# Redesigning a nanobody against an OmpA-like domain-containing protein

The target is an OmpA-like domain-containing protein from Pseudoalteromonas: MRETLFIICLLFSGAAAAATESSSQSKINKLYSYSEYGGGDVIVKLSGNGPSCLAGYWLKKTDPGFQANLSILLAAYHANKDIVVTGHTDQIWSGSSGKYCHVYSVSYR

The starting nanobody, numbered sequentially along its chain: QVQLVESGGGLVQPGGSLRLSCAASGITSSGYVAGWYRQAPGKQRELVARSLLPDPPKYADSVKGRFTISRDNDKSTVYLQMNSLKPEDTAVYYCNINRRGASSYSARESWGQGTQVTVSS

Folding the sequences together gives this model.
């Protein structure tokens, strides 16, 4: 009974998890690379994080787009360029109690 | 398999200090989130301090400025320095470590058995 209820709740949560959200067009405030946590997680914080992603965004090293997204972030950070980050609002980073959304895409503006 | 053993609890007078230690075994890297939680009788377990370097630690409002989380990676040990202790700090204190595998979205947590802290005159 309890285990079945938990499974149903997880399925409902998964069904509600289709949303992505874009940040404001803004600059990178912080960029962290974790050599060990999550096998190489990267954290980015913007001056204009999205309202569901108030702490920032995270990149998972095993994602196919990890290297491309990191390269775009590095270039934008050094060039002081405004960017937009789009994140999955239901894939929150486990390394902090703050809401960091998993990166869907990074774009220059 | 990660195992956590807390120590350093005890009876202390208000205004006193204690240092809790959490010895971790079975850890192969320093890439983990360290945390301290506490549970007073009849209450839910609550976060006290949480840290993943290099970010500043997060503390419960009730302990800010009095408690400090730290760690010694060479000894695989997490500490909680508790100063200016108050009767309200009386609880069982639990060490927590979380790690996430590279292919997972979710952390795997490990918990200690707990150590009692009692603050009374």
């Amino acid at each position: 009974m309890r285990e079945t209820l938990f499974i149903i709740c997880l399925l409902f949560s998964g069904a509600a998890a289709a949303a992505t959200e874009s940040s404001s067009q803004s600059k990178i405030n912080k960029l962290y690379s974790y050599s060990e946590y999550g096998g190489g997680d990267v954290i980015v914080k913007l001056s204009g994080n999205g309202p569901s992603c108030l702490a920032g965004y995270w990149l998972k090293k095993t994602d196919p787009g990890f290297q491309a997204n990191l390269s775009i972030l590095l270039a934008a950070y050094h060039a002081n360029k405004d960017i937009v980050v789009t994140g999955h609002t239901d894939q929150i980073w486990s390394g902090s109690s703050g809401k960091y959304c998993h990166v869907y895409s990074v774009s220059y503006r | 398999q990660v195992q956590l053993v807390e120590s350093g609890g005890g009876l202390v007078q208000p205004g006193g200090s204690l240092r809790l230690s959490c010895a971790a075994s079975g850890i192969t890297s320093s890439g983990y989130v360290a945390g301290w939680y506490r549970q007073a009788p009849g209450k839910q377990r609550e976060l006290v301090a949480r840290s993943l370097l290099p970010d500043p630690p997060k503390y419960a409002d009730s302990v800010k400025g009095r408690f400090t989380i730290s760690r010694d990676n060479d000894k695989s040990t997490v500490y909680l320095q508790m100063n200016s202790l108050k009767p309200e700090d009386t609880a069982v204190y639990y060490c927590n470590i979380n790690r996430r595998g590279a292919s997972s979205y979710s952390a795997r947590e490990s918990w200690g058995q707990g150590t009692q802290v009692t603050v009374s005159s």

Every complex described here is a computed model, and every outcome is a prediction rather than a measurement.

## Tyr105 to Arg

The binder's Tyr105, in CDR3, rests against the target's Trp58, Lys60, Gln91 and His102. With Arg in its place, the mutant scores below the starting design, which remains the incumbent. The nanobody can no longer be placed reliably on the target. A positive charge beside target Lys60 may be unwelcome.

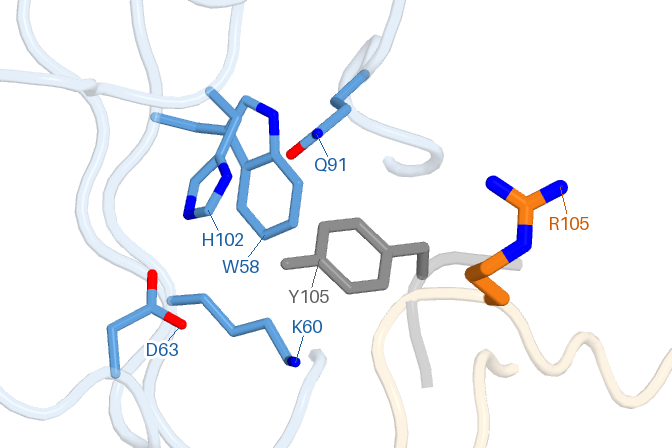
Tyr105 to Arg, overlaid on the earlier pose, with the old side chain gray, the new one orange, and target residues including Trp58, Lys60 and His102 blue. The close-ups each come from a single predicted structure, whose polar contacts are dashed; the text counts only contacts that most of the models share.

## Leu52 to Glu

In CDR2, Leu52 touches the target's Tyr34, Tyr37, Trp93 and Gly95. Changing it to Glu improves the modelled interface, and this mutant becomes the incumbent.

Glu52 hydrogen-bonds to target Ser96 and Ser97, while the binder's Leu53 takes over the contacts with Tyr34, Tyr37 and Trp93. The likely benefit is that the serine loop gains a partner while the aromatic patch stays covered.

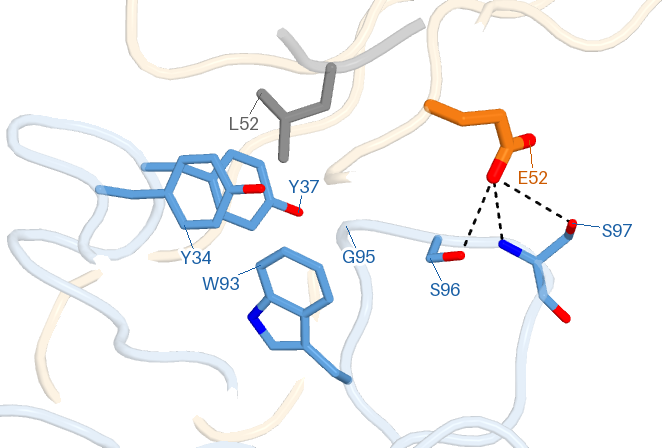
Leu52 to Glu, with target Tyr34, Tyr37, Trp93, Ser96 and Ser97.

## Pro54 to Leu

Pro54 of CDR2 now lies against target Tyr32 and Tyr100. Leu here comes out ahead in the prediction and is carried forward.

Leu54 keeps those partners, reaches target Ile43 and makes a backbone hydrogen bond to Tyr34. Leucine offers a longer nonpolar side chain and a freer backbone, which probably outweigh a lost salt bridge between binder Asp55 and target Lys45.

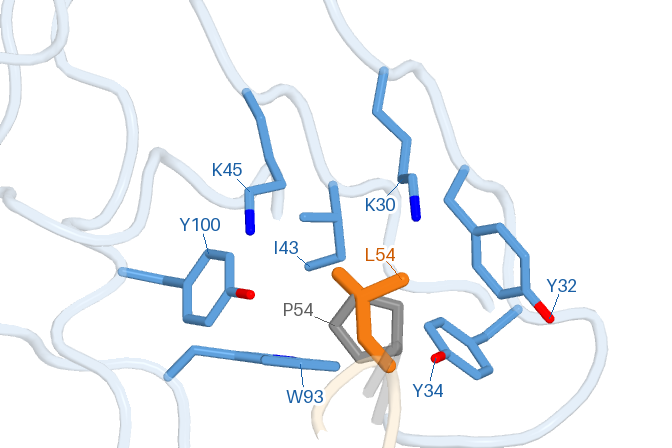
Pro54 to Leu, with target Tyr32, Tyr34, Ile43 and Tyr100.

## Ser103 to Gln

Ser103 in CDR3 only grazes target Lys60 and Thr62. The Gln mutant scores about level with the incumbent and is not kept. Gln103 settles against Thr62, but binder Arg100 loses its hydrogen bond to the backbone of target Gly38, so the effects may cancel.

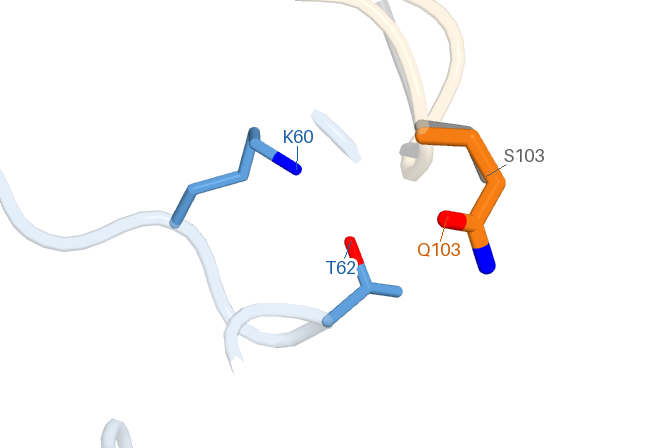
Ser103 to Gln, beside target Lys60 and Thr62.

## Tyr105 to Arg, with the revised CDR2

Arg again replaces the binder's Tyr105, which still meets target Trp58, Lys60, Gln91 and His102. The substitution is predicted to impair binding and is dropped. Arg105 merely brushes Lys60, and binder Asn98 loses its hydrogen bond to target Tyr37. A flexible, charged chain seems a poor cover for this patch.

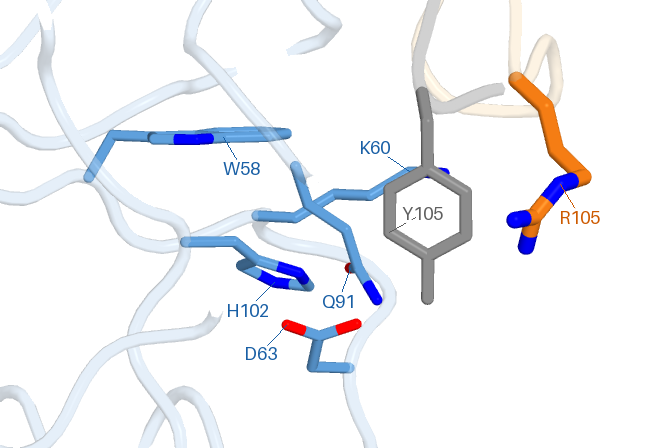
Tyr105 to Arg, with target Trp58, Lys60, Gln91 and His102.

## Ser29 to Asp, Arg50 to Gln and Ala102 to Ser

These substitutions span all three CDRs. Ser29 touches target Glu36, Arg50 hydrogen-bonds to the backbone of target Ser94, and Ala102 bonds through its own backbone to target Thr62. The mutant scores below the incumbent.

Ser102 preserves its bond, but Asp29 puts a negative charge beside Glu36, and Gln50 finds no lasting partner. Repulsion and the lost bond are both plausible causes.

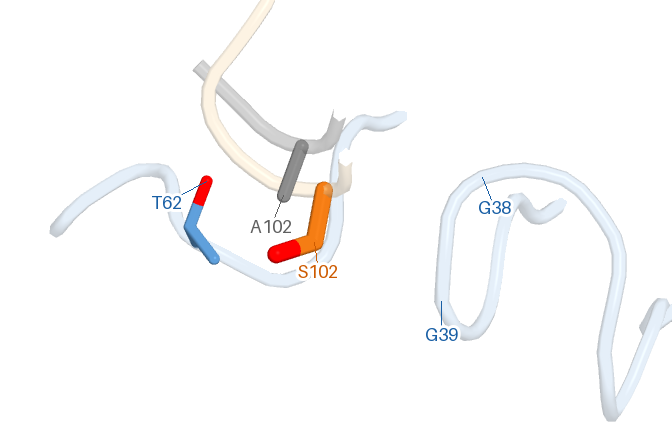
Ala102 to Ser near target Gly38, Gly39 and Thr62, with the old binder overlaid on the new pose.

## Glu52 to Leu

This substitution restores the original Leu in CDR2, where Glu52 hydrogen-bonds to target Ser96 and Ser97. The modelled interface deteriorates sharply, so Glu stays.

Leu52 does not regain its old aromatic partners and only skims target Gly95, Ser96 and Ser97. The binder's Leu54, Asp55 and Asn98 also lose hydrogen bonds, suggesting that a firm hold on this loop steadies the wider interface.

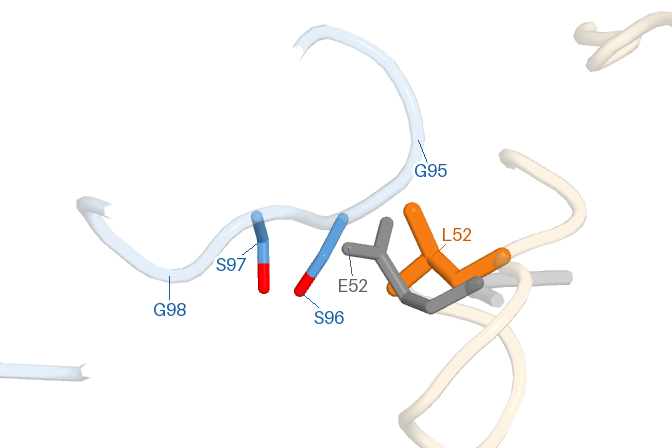
Glu52 to Leu, beside target Gly95, Ser96 and Ser97.

## Leu54 to Lys

The binder's Leu54 nestles among target Tyr32, Ile43 and Tyr100. With Lys here, the mutant comes out behind in the prediction.

Lys54 keeps the tyrosines and reaches target Trp93, but it loses Ile43 and brings its charge close to target Lys30. Trading a hydrophobic contact for repulsion probably explains the decline.

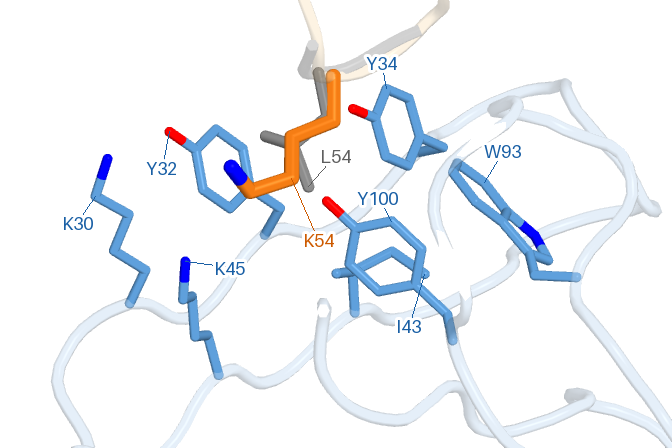
Leu54 to Lys, with target Lys30, Tyr32, Ile43 and Tyr100.

## Gly31 to Ala, Glu52 to Pro and Ser103 to Thr

Gly31 in CDR1 lightly touches target Glu36 and Tyr37, binder Glu52 holds the serine loop, and binder Ser103 grazes target Lys60 and Thr62. Replacing all three gives a mutant that scores far below the incumbent.

Ala31 makes closer contact and Thr103 gains a backbone hydrogen bond to Lys60, but Pro52 retains only a contact with target Ser96. Its reduced hold on the loop is a reasonable suspect, though the substitutions are not tested separately.

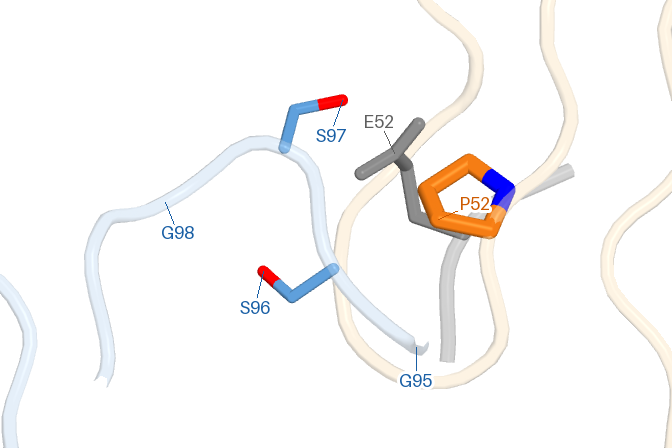
Glu52 to Pro, beside target Gly95, Ser96 and Ser97.

## Ser29 to His, Leu54 to Glu and Ala107 to Phe

Binder Ser29 meets target Glu36, Leu54 sits among target Tyr32, Ile43 and Tyr100, and Ala107 in CDR3 skims target Tyr37 and Ser94. Together, the substitutions are predicted to impair binding, and none is kept.

His29 and Phe107 add no new partners, while Glu54 forms salt bridges with target Lys30 and Lys45 but leaves Tyr32. These contacts do not readily explain the result, although partly burying a charge could be costly.

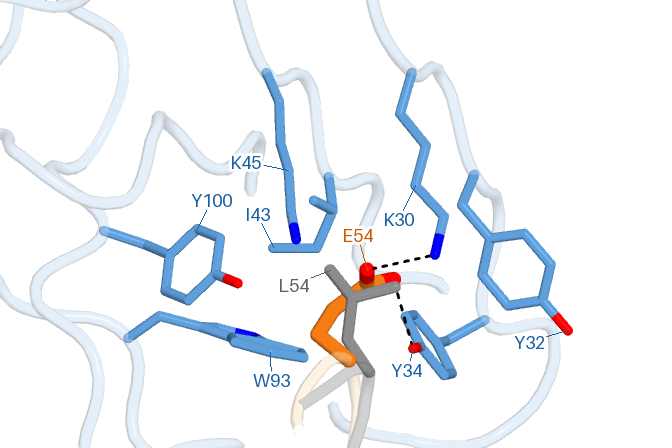
Leu54 to Glu, with target Lys30, Tyr34, Ile43 and Lys45.

## Gly101 to Gln, Ala102 to Ile and Tyr105 to Asp

Within CDR3, Gly101 brushes target Gly38, Ala102 bonds to target Thr62, and Tyr105 covers the patch around target Trp58. The modelled interface deteriorates with these substitutions, and the incumbent stands.

Gln101 adds little, and Ile102 touches target Gly39 and Thr62 without the backbone bond. Asp105 forms a salt bridge with target Lys60 but abandons the rest of the patch. The new charge pair apparently cannot repay the combined losses.

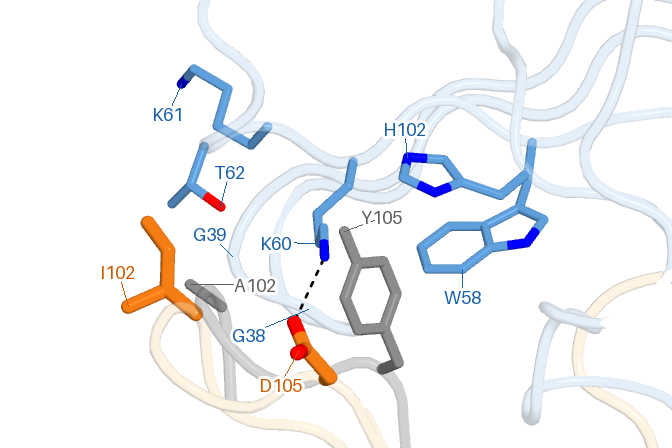
Ala102 to Ile and Tyr105 to Asp, with target Gly39, Trp58, Lys60 and Thr62.

## Lys58 to Ile, Ser103 to Gln and Tyr105 to Ile

Lys58 in CDR2 has only a glancing contact with target Ser97, as binder Ser103 does with target Lys60 and Thr62. Binder Tyr105 lies against target Trp58, Lys60, Gln91 and His102. This mutant scores above the incumbent and replaces it.

Ile105 keeps all of the tyrosine's partners, so the patch seems not to require an aromatic ring. Gln103 leans on Thr62, and Ile58 stays peripheral. Gln103 made no clear difference alone, which hints at the isoleucines without singling out either.

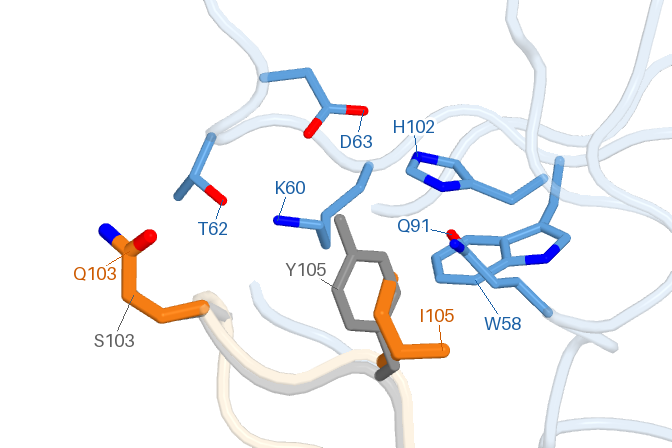
Tyr105 to Ile and Ser103 to Gln, with target Trp58, Lys60, Thr62 and His102.

## Glu52 to Phe, Asp55 to Ala and Ser106 to Arg

In CDR2, Glu52 hydrogen-bonds to target Ser96 and Ser97, and Asp55 to target Ser96 and Tyr100. Ser106 in CDR3 has no consistent partner. The prediction is essentially unchanged, so the incumbent stays.

Ala55 and Arg106 scarcely reach the target. Phe52, however, lies along target Gly95, Ser96 and Ser97, and the backbone of binder Leu54 now bonds to Gly95 and Ser96. This arrangement may compensate for the lost side-chain bonds.

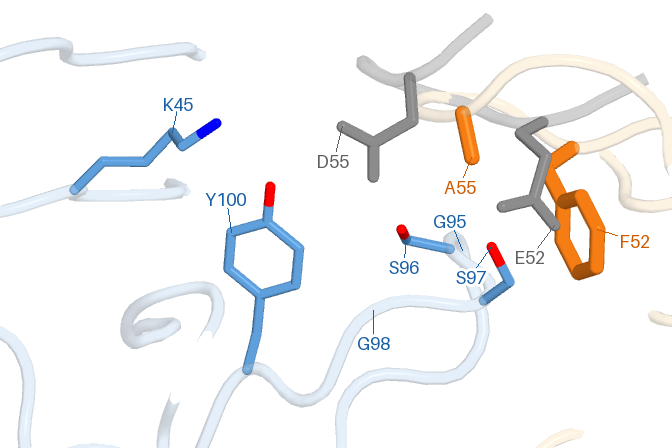
Glu52 to Phe and Asp55 to Ala, with target Gly95, Ser96, Ser97 and Tyr100.

## Asp55 to Ala

Here Ala replaces binder Asp55, the partner of target Ser96 and Tyr100, while Glu52 remains. The mutant comes out far behind in the prediction.

Ala55 makes only faint contact, the nanobody shifts, and CDR1 rearranges its bonds to target Glu36. Asp55 appears to anchor CDR2 when position 52 is Glu. The previous mutant tolerated the same substitution, perhaps because Phe52 supports another way of holding the loop.

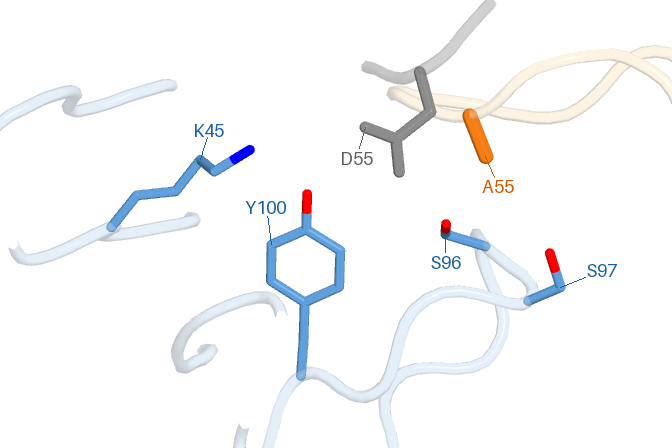
Asp55 to Ala, with target Lys45, Ser96, Ser97 and Tyr100.

## Glu52 to Phe, Asp55 to Ala and Asn98 to Leu

Binder Glu52 and Asp55 both bond to the serine loop, while Asn98 in CDR3 hydrogen-bonds to target Tyr37. This combination is predicted to improve binding and becomes the incumbent.

Phe52 again lines the loop, and the backbone of binder Leu54 again bonds to target Gly95 and Ser96. The earlier Phe52 mutant differs only in having Asn98 and Arg106, so the advantage presumably comes from Leu98, from keeping Ser106, or both. Leu98 hardly reaches Tyr37, and the contacts leave the gain unexplained.

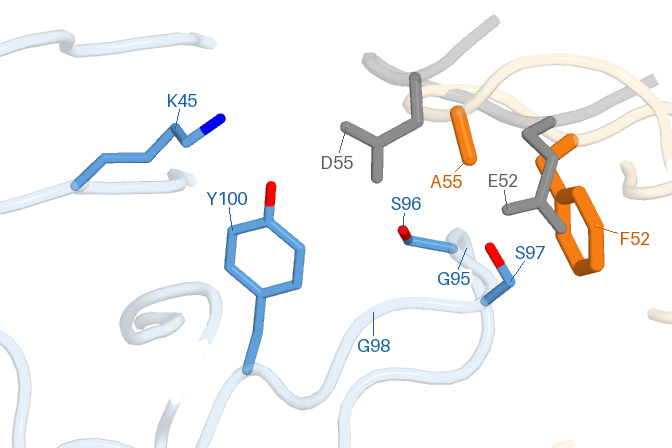
Glu52 to Phe and Asp55 to Ala, beside target Gly95, Ser96, Ser97 and Tyr100.

## Arg99 to Glu, Gln103 to Asp and Arg108 to Tyr

In CDR3, Arg99 grazes target Tyr37, Gln103 touches target Thr62 and bonds through its backbone to Lys60, and Arg108 has no stable contact. The mutant scores far below the incumbent.

No dependable binding arrangement emerges. The substitutions make CDR3 much more negative, which might alter its shape or disfavor an approach near target Asp41.

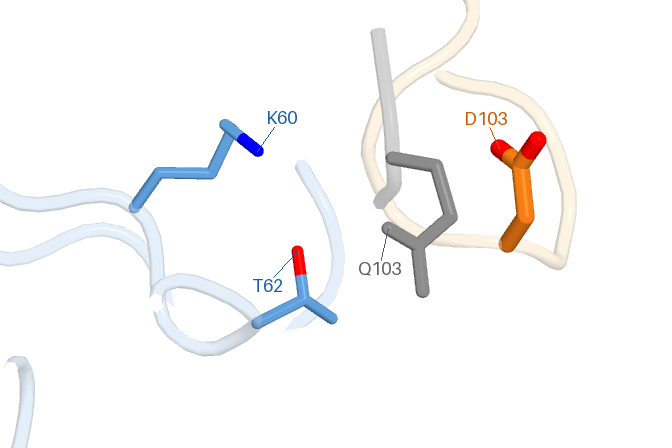
Gln103 to Asp, overlaid on the earlier pose beside target Lys60 and Thr62.

## Gly31 to Asp, Arg100 to Tyr and Ile105 to Leu

Binder Gly31 skims target Glu36 and Tyr37, and Ile105 covers the target's Trp58 patch. Arg100 in CDR3 touches target Tyr37, Gly38, Trp58 and Lys60 and forms a salt bridge with Asp41. The substitutions are predicted to impair binding severely and are discarded.

The nanobody's position becomes uncertain. Losing the salt bridge is a likely contributor, but Asp31 near Glu36 or the different branching of Leu105 could also matter.

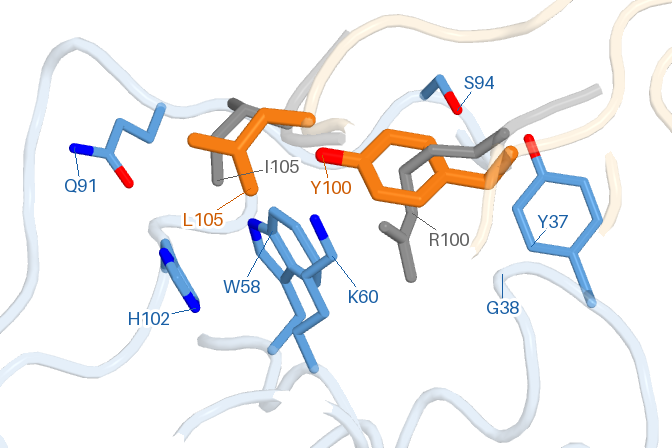
Arg100 to Tyr and Ile105 to Leu, with target Tyr37, Gly38, Trp58 and Lys60.

## Phe52 to Leu, Leu54 to Pro and Ala55 to Asp

Three CDR2 positions return to their starting residues. Phe52 lines the serine loop, Ala55 brushes it, and Leu54 bonds to it while touching target Tyr32, Ile43, Trp93 and Tyr100. The modelled interface deteriorates greatly, and the incumbent holds.

Leu52 reclaims the aromatic patch, while binder Leu53 loses target Tyr37, Trp93 and its backbone bond to Gly95. Pro54 and Asp55 reach only target Tyr34. CDR2 seems to slip back to its original, less extensive fit.

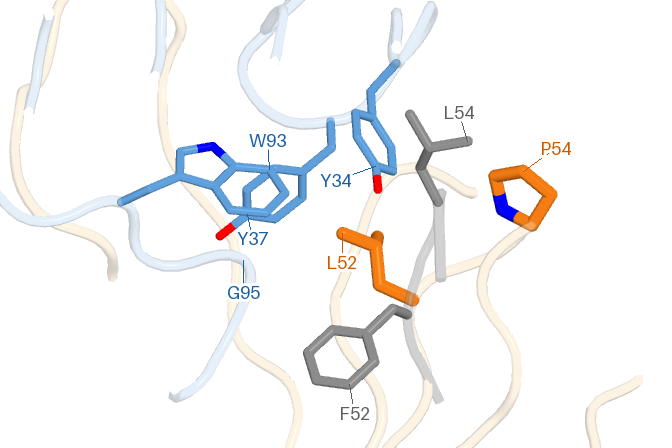
Leu54 to Pro and Phe52 to Leu near target Tyr34, Tyr37, Trp93 and Gly95, with the old binder overlaid on the new pose.

## Ala102 to His

Ala102 in CDR3 hydrogen-bonds through its backbone to target Thr62. With His here, the mutant falls far behind in the prediction and is not kept. The modelled complex is too uncertain to read contacts from, but a bulky ring may not fit where the backbone approaches the target so closely.

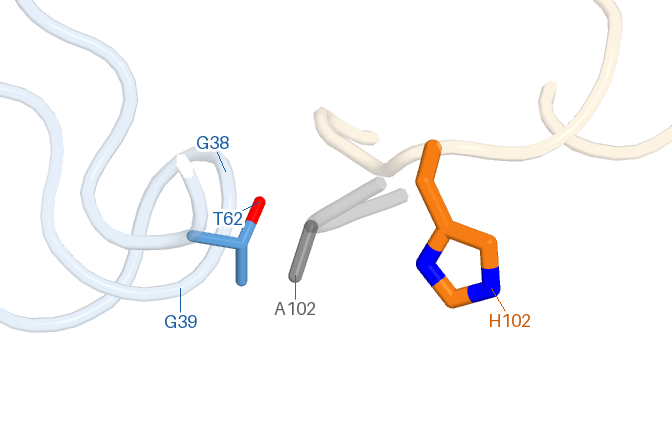
Ala102 to His, overlaid on the earlier pose near target Gly38, Gly39 and Thr62.

## What this target wants from a binder

The best design carries Leu52 to Phe, Pro54 to Leu, Asp55 to Ala, Lys58 to Ile, Asn98 to Leu, Ser103 to Gln and Tyr105 to Ile. It scores far above the start, with a confidently predicted interface.

Its sequence is: QVQLVESGGGLVQPGGSLRLSCAASGITSSGYVAGWYRQAPGKQRELVARSFLLAPPIYADSVKGRFTISRDNDKSTVYLQMNSLKPEDTAVYYCNILRRGAQSISARESWGQGTQVTVSS

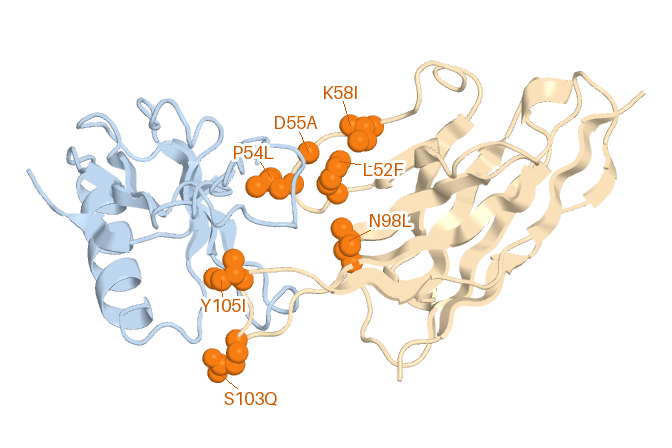
The final complex, with the target pale blue, the binder pale orange and the side chains that differ from the start as orange spheres.

In CDR2, the predictions favor hydrophobic side chains supported by backbone hydrogen bonds. Leu53 covers target Tyr34, Tyr37 and Trp93, while Leu54 fits among target Tyr32, Ile43 and Tyr100, where it outperforms Pro and Lys. The target's loop from Gly95 to Ser97 also wants a partner: either Glu52 with Asp55 for hydrogen bonding or, as in the best design, Phe52 lying along it with Ala55 nearby.

In CDR3, the favored design pairs Arg100 with target Asp41, keeps a small residue at 102 beside target Thr62, and covers the target's Trp58 patch with an uncharged, largely nonpolar side chain at 105, where both Ile and Tyr fit. In CDR1, Ser30 hydrogen-bonds to target Glu36 and Val33 touches target Tyr37 and Gly95, although neither they nor Leu53 are varied here.

The predictions argue against Leu at binder position 52, His at 102, charges at 54 or 105, and removing Asp55 while Glu52 remains. Mutants that add acidic residues near target Glu36 or strip arginines from CDR3 also fare poorly, though always with other substitutions present. New salt bridges to the target's lysines do not rescue the mutants that carry them, so keeping the nonpolar patches covered looks like the better priority.